User: The target is a DUF2188 domain-containing protein from Burkholderiales.

Target sequence: MTVRYSFATRRGTFHIIPTRDGRWHAVFNDQSLGSYHTPAQAADDLAMGTTFSPGFDTSVLGISDDIGDWDRHPIAL

Starting minibinder: SDPFIERIIASNRNPDARQFLAGAANELRRLGARGELASARFAVFRRRALKRLGMIAAFYGLSADRLRRDFERMVERVRRLQ

In silico complex, binder last:
């Protein structure tokens, strides 16, 4: 069972999605904002504002840097 | 975008280091535009960024001092551009 993560903000929902290469992508509006070894690293960068830019500052949206606070969703293969 | 900062980012061959430095440069520019490069918020950001660069360096066997120096050069450049 594989999972993805989501975090809703006033600007929309961010996702952390696994890829076949064992990496995780921070995603907004179907665009990757960066590639990470772990979902925790993606959450940390979104909270810090150090992803690739979605056109606004993600550090001011209240995104949790703790992956345990994110919503978890099973992915059906 | 600033050519000095772009050269710093491009001089790092490791993709994860380049990704982080590019994102950090964007956040630095935003903090600078808000007049926050001497704020408590900047101090927290700087501490977290330097910690993350140390972790990247350790994971890939890169020079932590080099990555931290590159970050601090970007900080100083953004300050001069204000």
């Amino acid at each position: 069972m594989t999972v993805r993560y989501s975090f809703a903000t006033r600007r929309g929902t961010f996702h952390i999605i696994p890829t076949r290469d064992g990496r995780w992508h921070a995603v907004f509006n179907d665009q990757s904002l960066g590639s990470y070894h772990t979902p925790a690293q993606a959450a940390d960068d979104l909270a810090m504002g150090t992803t690739f830019s979605p056109g606004f500052d993600t550090s001011v949206l209240g995104i949790s840097d703790d992956i345990g606070d994110w919503d978890r969703h099973p992915i059906a293969l | 975008s600033d050519p000095f900062i772009e050269r710093i980012i491009a001089s790092n061959r490791n993709p994860d280091a380049r990704q982080f430095l590019a994102g950090a440069a964007n956040e630095l520019r935003r903090l600078g535009a808000r007049g926050e490069l001497a704020s408590a918020r900047f101090a927290v950001f700087r501490r977290r960024a330097l910690k993350r660069l140390g972790m990247i360096a350790a994971f890939y066997g890169l020079s932590a001092d080099r990555l931290r120096r590159d970050f601090e050069r970007m900080v100083e450049r953004v300050r001069r551009l204000q």

All structures and binding outcomes here are computed predictions, not experimental measurements.

Is predicted binding gained or reduced by changing the binder's glycine 23 to asparagine, alanine 24 to glutamine and glutamate 27 to asparagine?

Advisor: Greatly reduced, with no reliable complex predicted. In helix 2, Gly23 and Ala24 only graze target Thr50, and Glu27 hydrogen-bonds to target Ser59. Larger residues at 23 and 24 may crowd the interface.

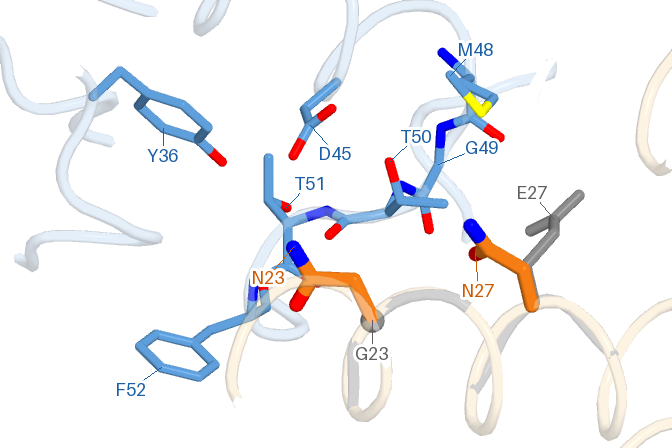
Glutamate 27 and glycine 23 to asparagine, overlaid on the earlier pose, with old side chains gray, new ones orange and target residues, including Gly49 and Thr50, blue. Here and below, any dashes link polar atoms that lie close in one sampled model; the description keeps to bonds found in a majority of the models.

User: Do glycine 23 to glutamine, arginine 48 to leucine and arginine 52 to asparagine improve binding, or are they a liability?

Advisor: A serious predicted liability, leaving no dependable docking. In helix 3, Arg48 forms salt bridges with target Asp44 and Asp65, and Arg52 with target Asp44 and Asp45. Neutral replacements probably leave this acidic patch without partners.

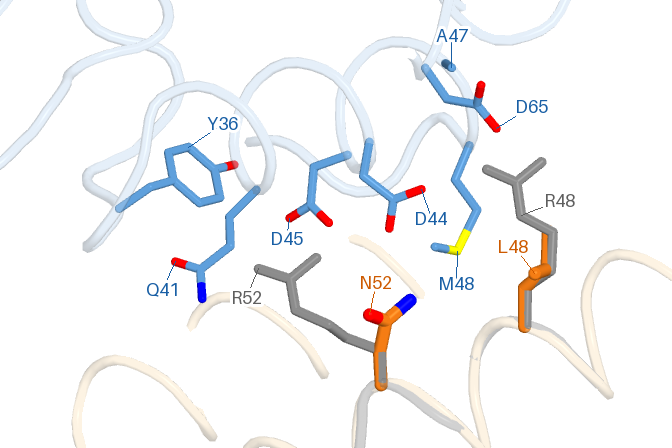
Arginine 48 to leucine and arginine 52 to asparagine, overlaid near target Asp44, Asp45 and Asp65.

User: In what direction, if any, would glutamate 27 to phenylalanine, arginine 41 to aspartate and phenylalanine 59 to arginine move binding?

Advisor: Downward, in the prediction. Binder positions 27 and 41 both lose hydrogen bonds to target Ser59, and Phe27 only brushes the surface. That apparently outweighs a new hydrogen bond from Arg59, in helix 3, to target His37.

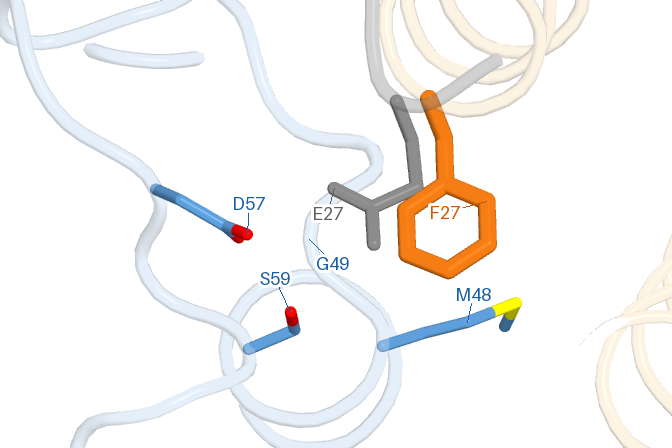
Glutamate 27 to phenylalanine, near target Met48, Gly49 and Ser59.

User: Weaker or stronger: the binder with glutamate 27 to histidine, arginine 30 to serine and phenylalanine 45 to arginine?

Advisor: Much weaker as modelled, with its placement uncertain. Serine cannot keep Arg30's salt bridge to target Asp57, and arginine puts charge where Phe45, in helix 3, rests against target Met48 and Thr50. Either could contribute.

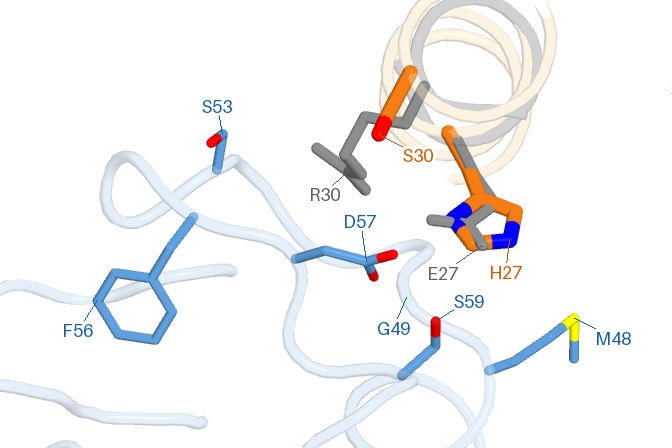
Glutamate 27 to histidine and arginine 30 to serine, overlaid near target Asp57 and Ser59.

User: How do glutamine 19 to asparagine, phenylalanine 20 to methionine and phenylalanine 59 to valine change affinity?

Advisor: They are predicted to lower it sharply, and no convincing complex forms. Gln19 in helix 2 hydrogen-bonds to the target's Tyr36 and Ser35 backbone, which shorter asparagine may not reach. The rings lying against target Met48, Thr50 and His37 also disappear.

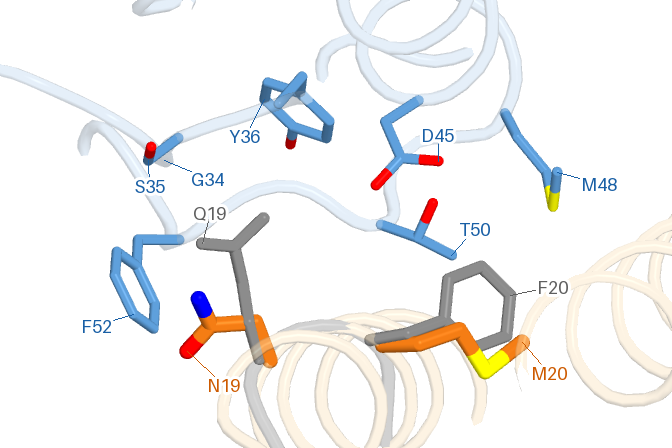
Glutamine 19 to asparagine and phenylalanine 20 to methionine, overlaid near target Ser35, Tyr36 and Met48.

User: Is binding gained or reduced with alanine 10 to arginine, asparagine 12 to histidine and arginine 52 to lysine?

Advisor: Gained, by prediction, and this becomes the working design. Lys52 keeps the salt bridges to target Asp44 and Asp45 while leaning on target Met48 instead of Gln41. Arg10 in helix 1 and His12 in a loop make no lasting target contact, so the source of the gain is unclear.

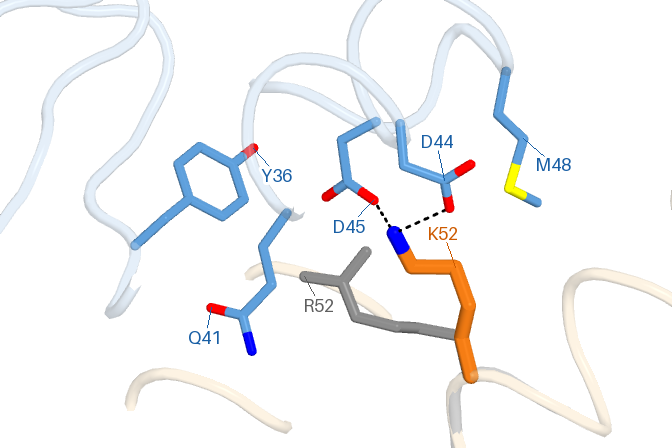
Arginine 52 to lysine, near target Asp44, Asp45 and Met48.

User: Do asparagine 26 to glycine, phenylalanine 59 to aspartate and tyrosine 60 to aspartate improve binding, or are they a liability?

Advisor: They improve predicted binding, and all three join the working design. Asp59 still lies against target His37 and adds a hydrogen bond to target Gln41, whose backbone now also bonds to binder Lys52. Asp60 retains a hydrogen bond to His37, while Gly26 stays off the interface. Small polar groups seem to suit this polar patch.

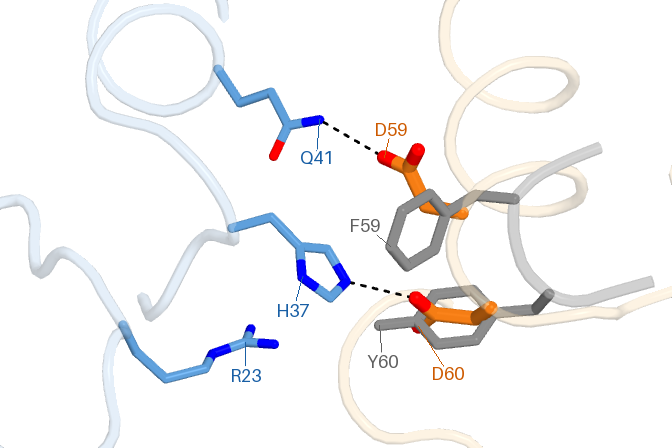
Phenylalanine 59 and tyrosine 60 to aspartate, near target His37 and Gln41.

User: In what direction, if any, would phenylalanine 45 to valine move binding?

Advisor: Steeply downward in the prediction, with no trustworthy bound arrangement. Valine is hydrophobic too, but probably too short to cover target Met48 and Thr50 as the ring does.

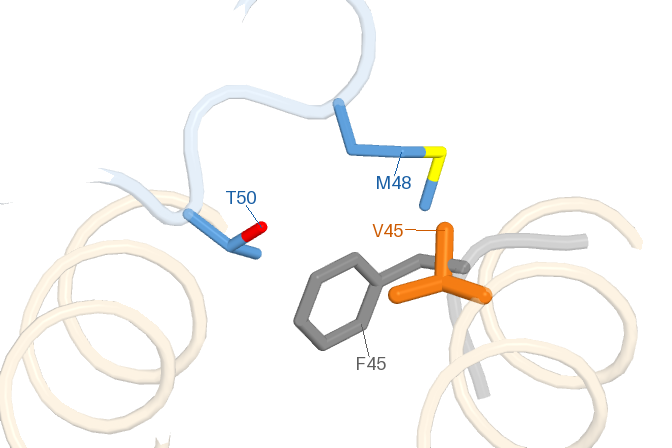
Phenylalanine 45 to valine, near target Met48 and Thr50.

User: Weaker or stronger: the binder with arginine 48 to tyrosine?

Advisor: Far weaker as computed, and it no longer docks reliably. Tyrosine might still lie against target Met48, but it has no positive charge to pair with target Asp44 and Asp65.

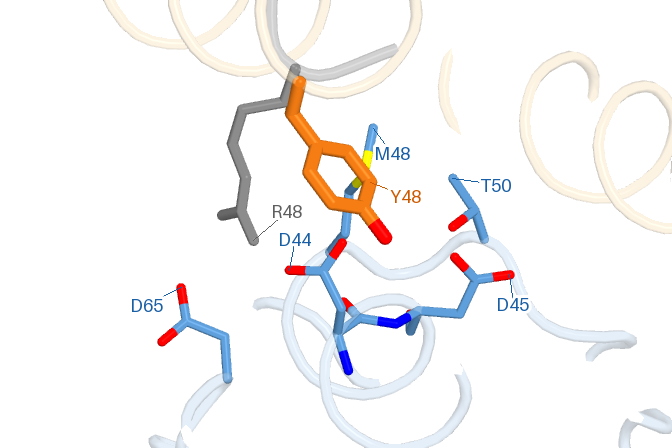
Arginine 48 to tyrosine, overlaid near target Asp44, Met48 and Asp65.

User: How do arginine 34 to tyrosine, lysine 52 to asparagine and aspartate 59 to leucine change affinity?

Advisor: Expected affinity falls a long way, and the complex becomes uncertain. This step removes the charges pairing binder Arg34 with target Asp57 and binder Lys52 with target Asp44 and Asp45. Leucine's side chain also cannot hydrogen-bond to target Gln41. Any of these could matter.

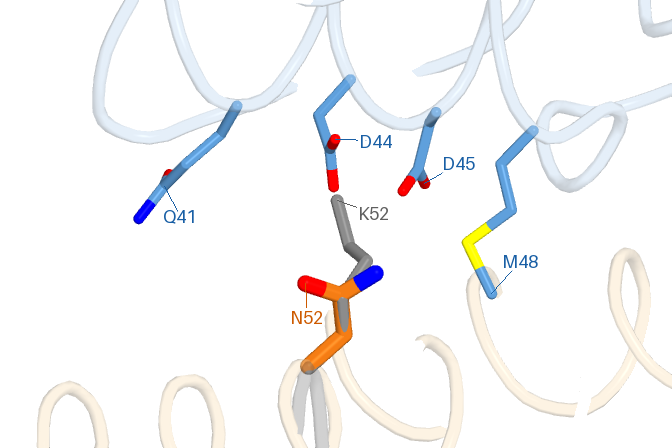
Lysine 52 to asparagine, overlaid near target Gln41, Asp44 and Asp45.

User: Is binding gained or reduced with arginine 48 to isoleucine?

Advisor: Predicted binding is heavily reduced, with no clear docking. An aromatic and an aliphatic replacement now fare alike, suggesting that this position needs its salt bridges to target Asp44 and Asp65, beyond any contact with target Met48.

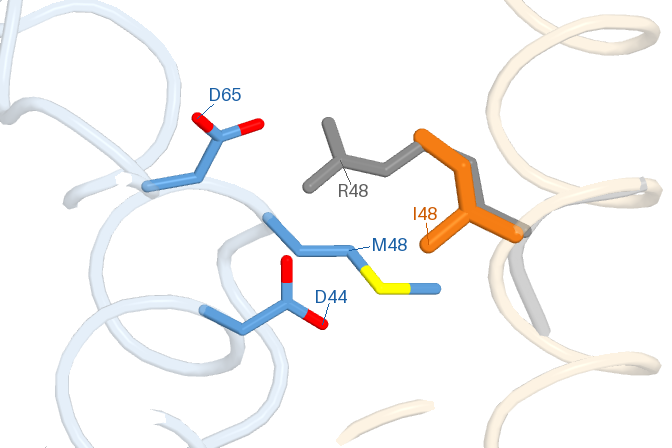
Arginine 48 to isoleucine, overlaid near target Asp44, Met48 and Asp65.

User: Do glutamate 27 to histidine, arginine 30 to histidine and arginine 41 to phenylalanine improve binding, or are they a liability?

Advisor: Neither; they are predicted to be roughly neutral and are not kept. His27 meets target Gly49, His30 meets target Phe56 and Asp57, and binder Ala22 settles against target Phe52. This packing may offset the losses, which include Arg30's salt bridge, both hydrogen bonds to target Ser59 and some of binder Phe20's contacts.

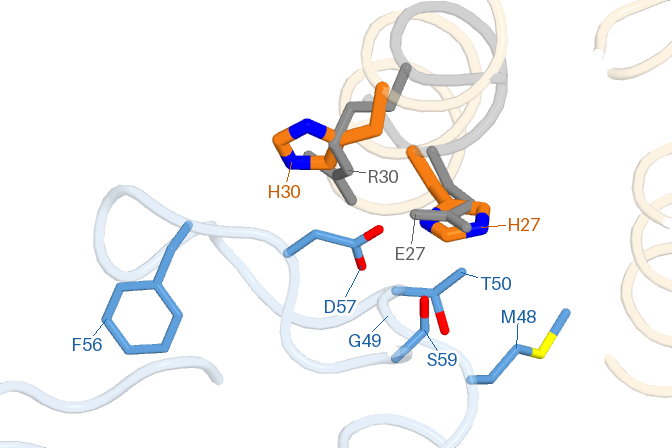
Glutamate 27 and arginine 30 to histidine, near target Gly49, Phe56 and Asp57.

User: In what direction, if any, would aspartate 16 to tyrosine, lysine 52 to aspartate and aspartate 60 to threonine move binding?

Advisor: Far downward as modelled, without a credible complex. Binder Asp52 would likely repel target Asp44 and Asp45. Tyrosine cannot keep Asp16's salt bridge to target Arg23, and both hydrogen bonds to target His37 are at risk.

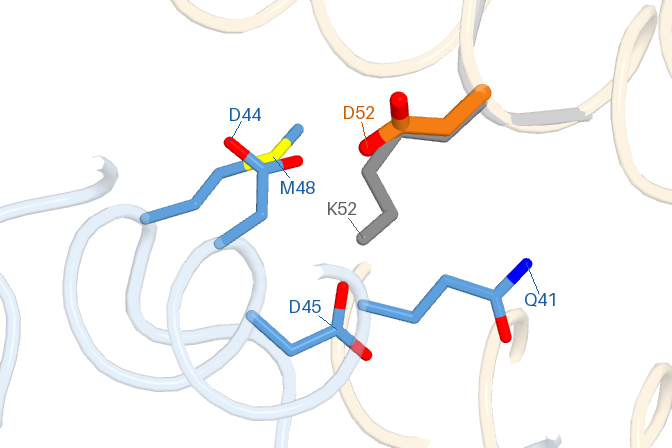
Lysine 52 to aspartate, overlaid near target Asp44 and Asp45.

User: Weaker or stronger: the binder with glutamate 27 to glutamine?

Advisor: Stronger in the prediction, so the change enters the working design. Glu27 holds a negative charge near target Asp57. Glutamine, neutral and similar in length, presumably relieves that repulsion. It keeps the hydrogen bond to target Ser59 and adds one to the backbone of target Met48.

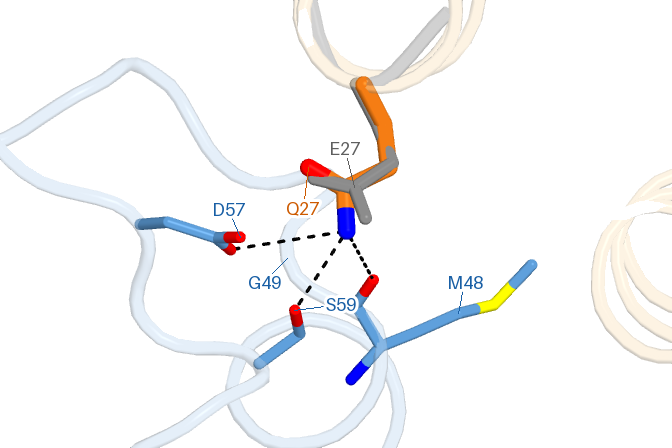
Glutamate 27 to glutamine, near target Met48, Asp57 and Ser59.

User: How do phenylalanine 20 to serine, phenylalanine 45 to isoleucine and lysine 52 to leucine change affinity?

Advisor: They lower computed affinity drastically, leaving the binder's position unresolved. Both rings covering target Met48 and Thr50 go, along with a charge facing target Asp44 and Asp45. Their separate costs cannot be told apart.

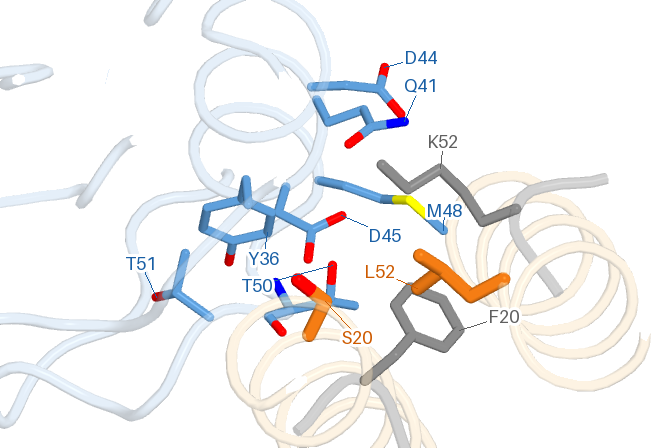
Phenylalanine 20 to serine and lysine 52 to leucine, overlaid near target Asp45, Met48 and Thr50.

User: Is binding gained or reduced with glutamine 19 to glutamate, alanine 22 to glycine and glutamine 27 to isoleucine?

Advisor: Much reduced by prediction, with no dependable fit. Glu19 brings charge to the site beside target Gly34, Tyr36 and Phe52, and isoleucine lacks Gln27's hydrogen-bonding amide. Ala22 only skims target Phe52, but glycine there might loosen helix 2.

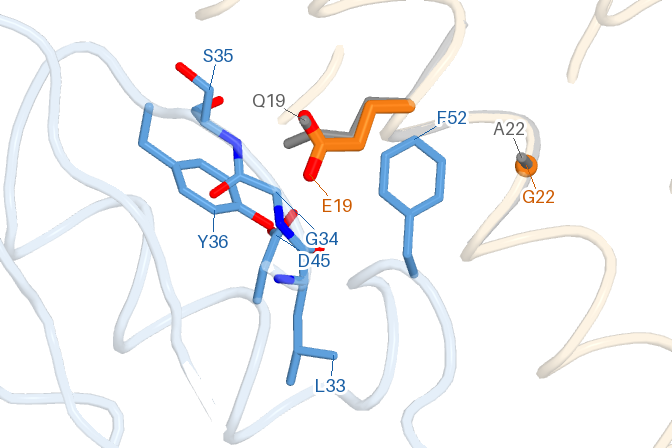
Glutamine 19 to glutamate and alanine 22 to glycine, overlaid near target Tyr36 and Phe52.

User: Do phenylalanine 20 to leucine, phenylalanine 45 to tyrosine and aspartate 59 to arginine improve binding, or are they a liability?

Advisor: A major predicted liability, giving no well-defined complex. Even conservative replacements may fit poorly around target Met48 and Thr50, though Arg59 could also disturb the contacts with target His37 and Gln41.

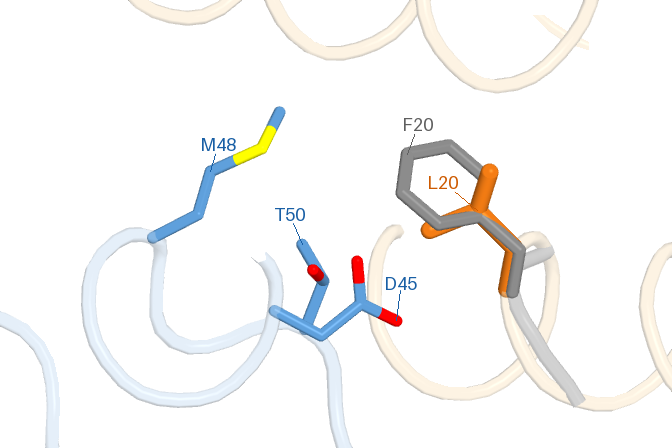
Phenylalanine 20 to leucine, overlaid near target Asp45, Met48 and Thr50.

User: Which design is best overall, and what does this target want?

Advisor: The working design, with Arg10, His12, Gly26, Gln27, Lys52, Asp59 and Asp60, is predicted to bind far better than the start, through a confidently modelled interface.

Its sequence: SDPFIERIIRSHRNPDARQFLAGAAGQLRRLGARGELASARFAVFRRRALKKLGMIAADDGLSADRLRRDFERMVERVRRLQ

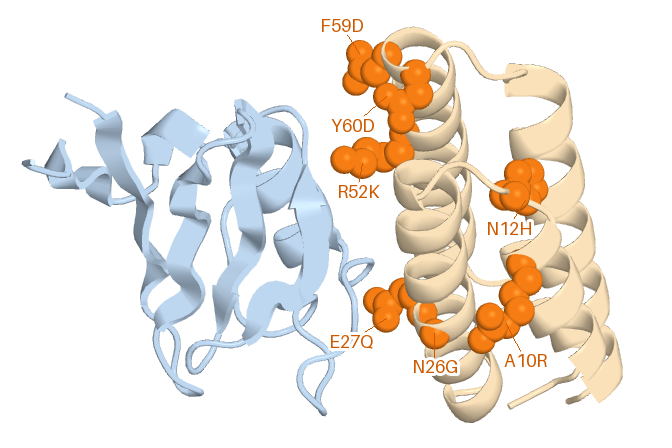
The final complex, with the target pale blue, the binder pale orange and side chains differing from the start as orange spheres.

The predictions favor positive charge at binder positions 48 and 52, facing target Asp44, Asp45 and Asp65, and phenylalanines at 20 and 45, against target Met48 and Thr50. At binder position 27, near target Asp57, they prefer neutral, hydrogen-bonding glutamine. Single changes support Arg48, Phe45 and Gln27; the other preferences rest on combined changes.

Around that core, the favored design pairs Asp16 with target Arg23, Gln19 with target Ser35 and Tyr36, and Asp59 and Asp60 with target His37. Arg30 and Arg34 meet target Asp57, and Arg41 meets target Ser59, though Arg30 and Arg41 appear replaceable in one combination.

The predictions argue against uncharged side chains at binder position 48 and smaller ones at 45, and, less certainly, against neutral or acidic residues at 52, losing the ring at 20, or adding bulk at 23.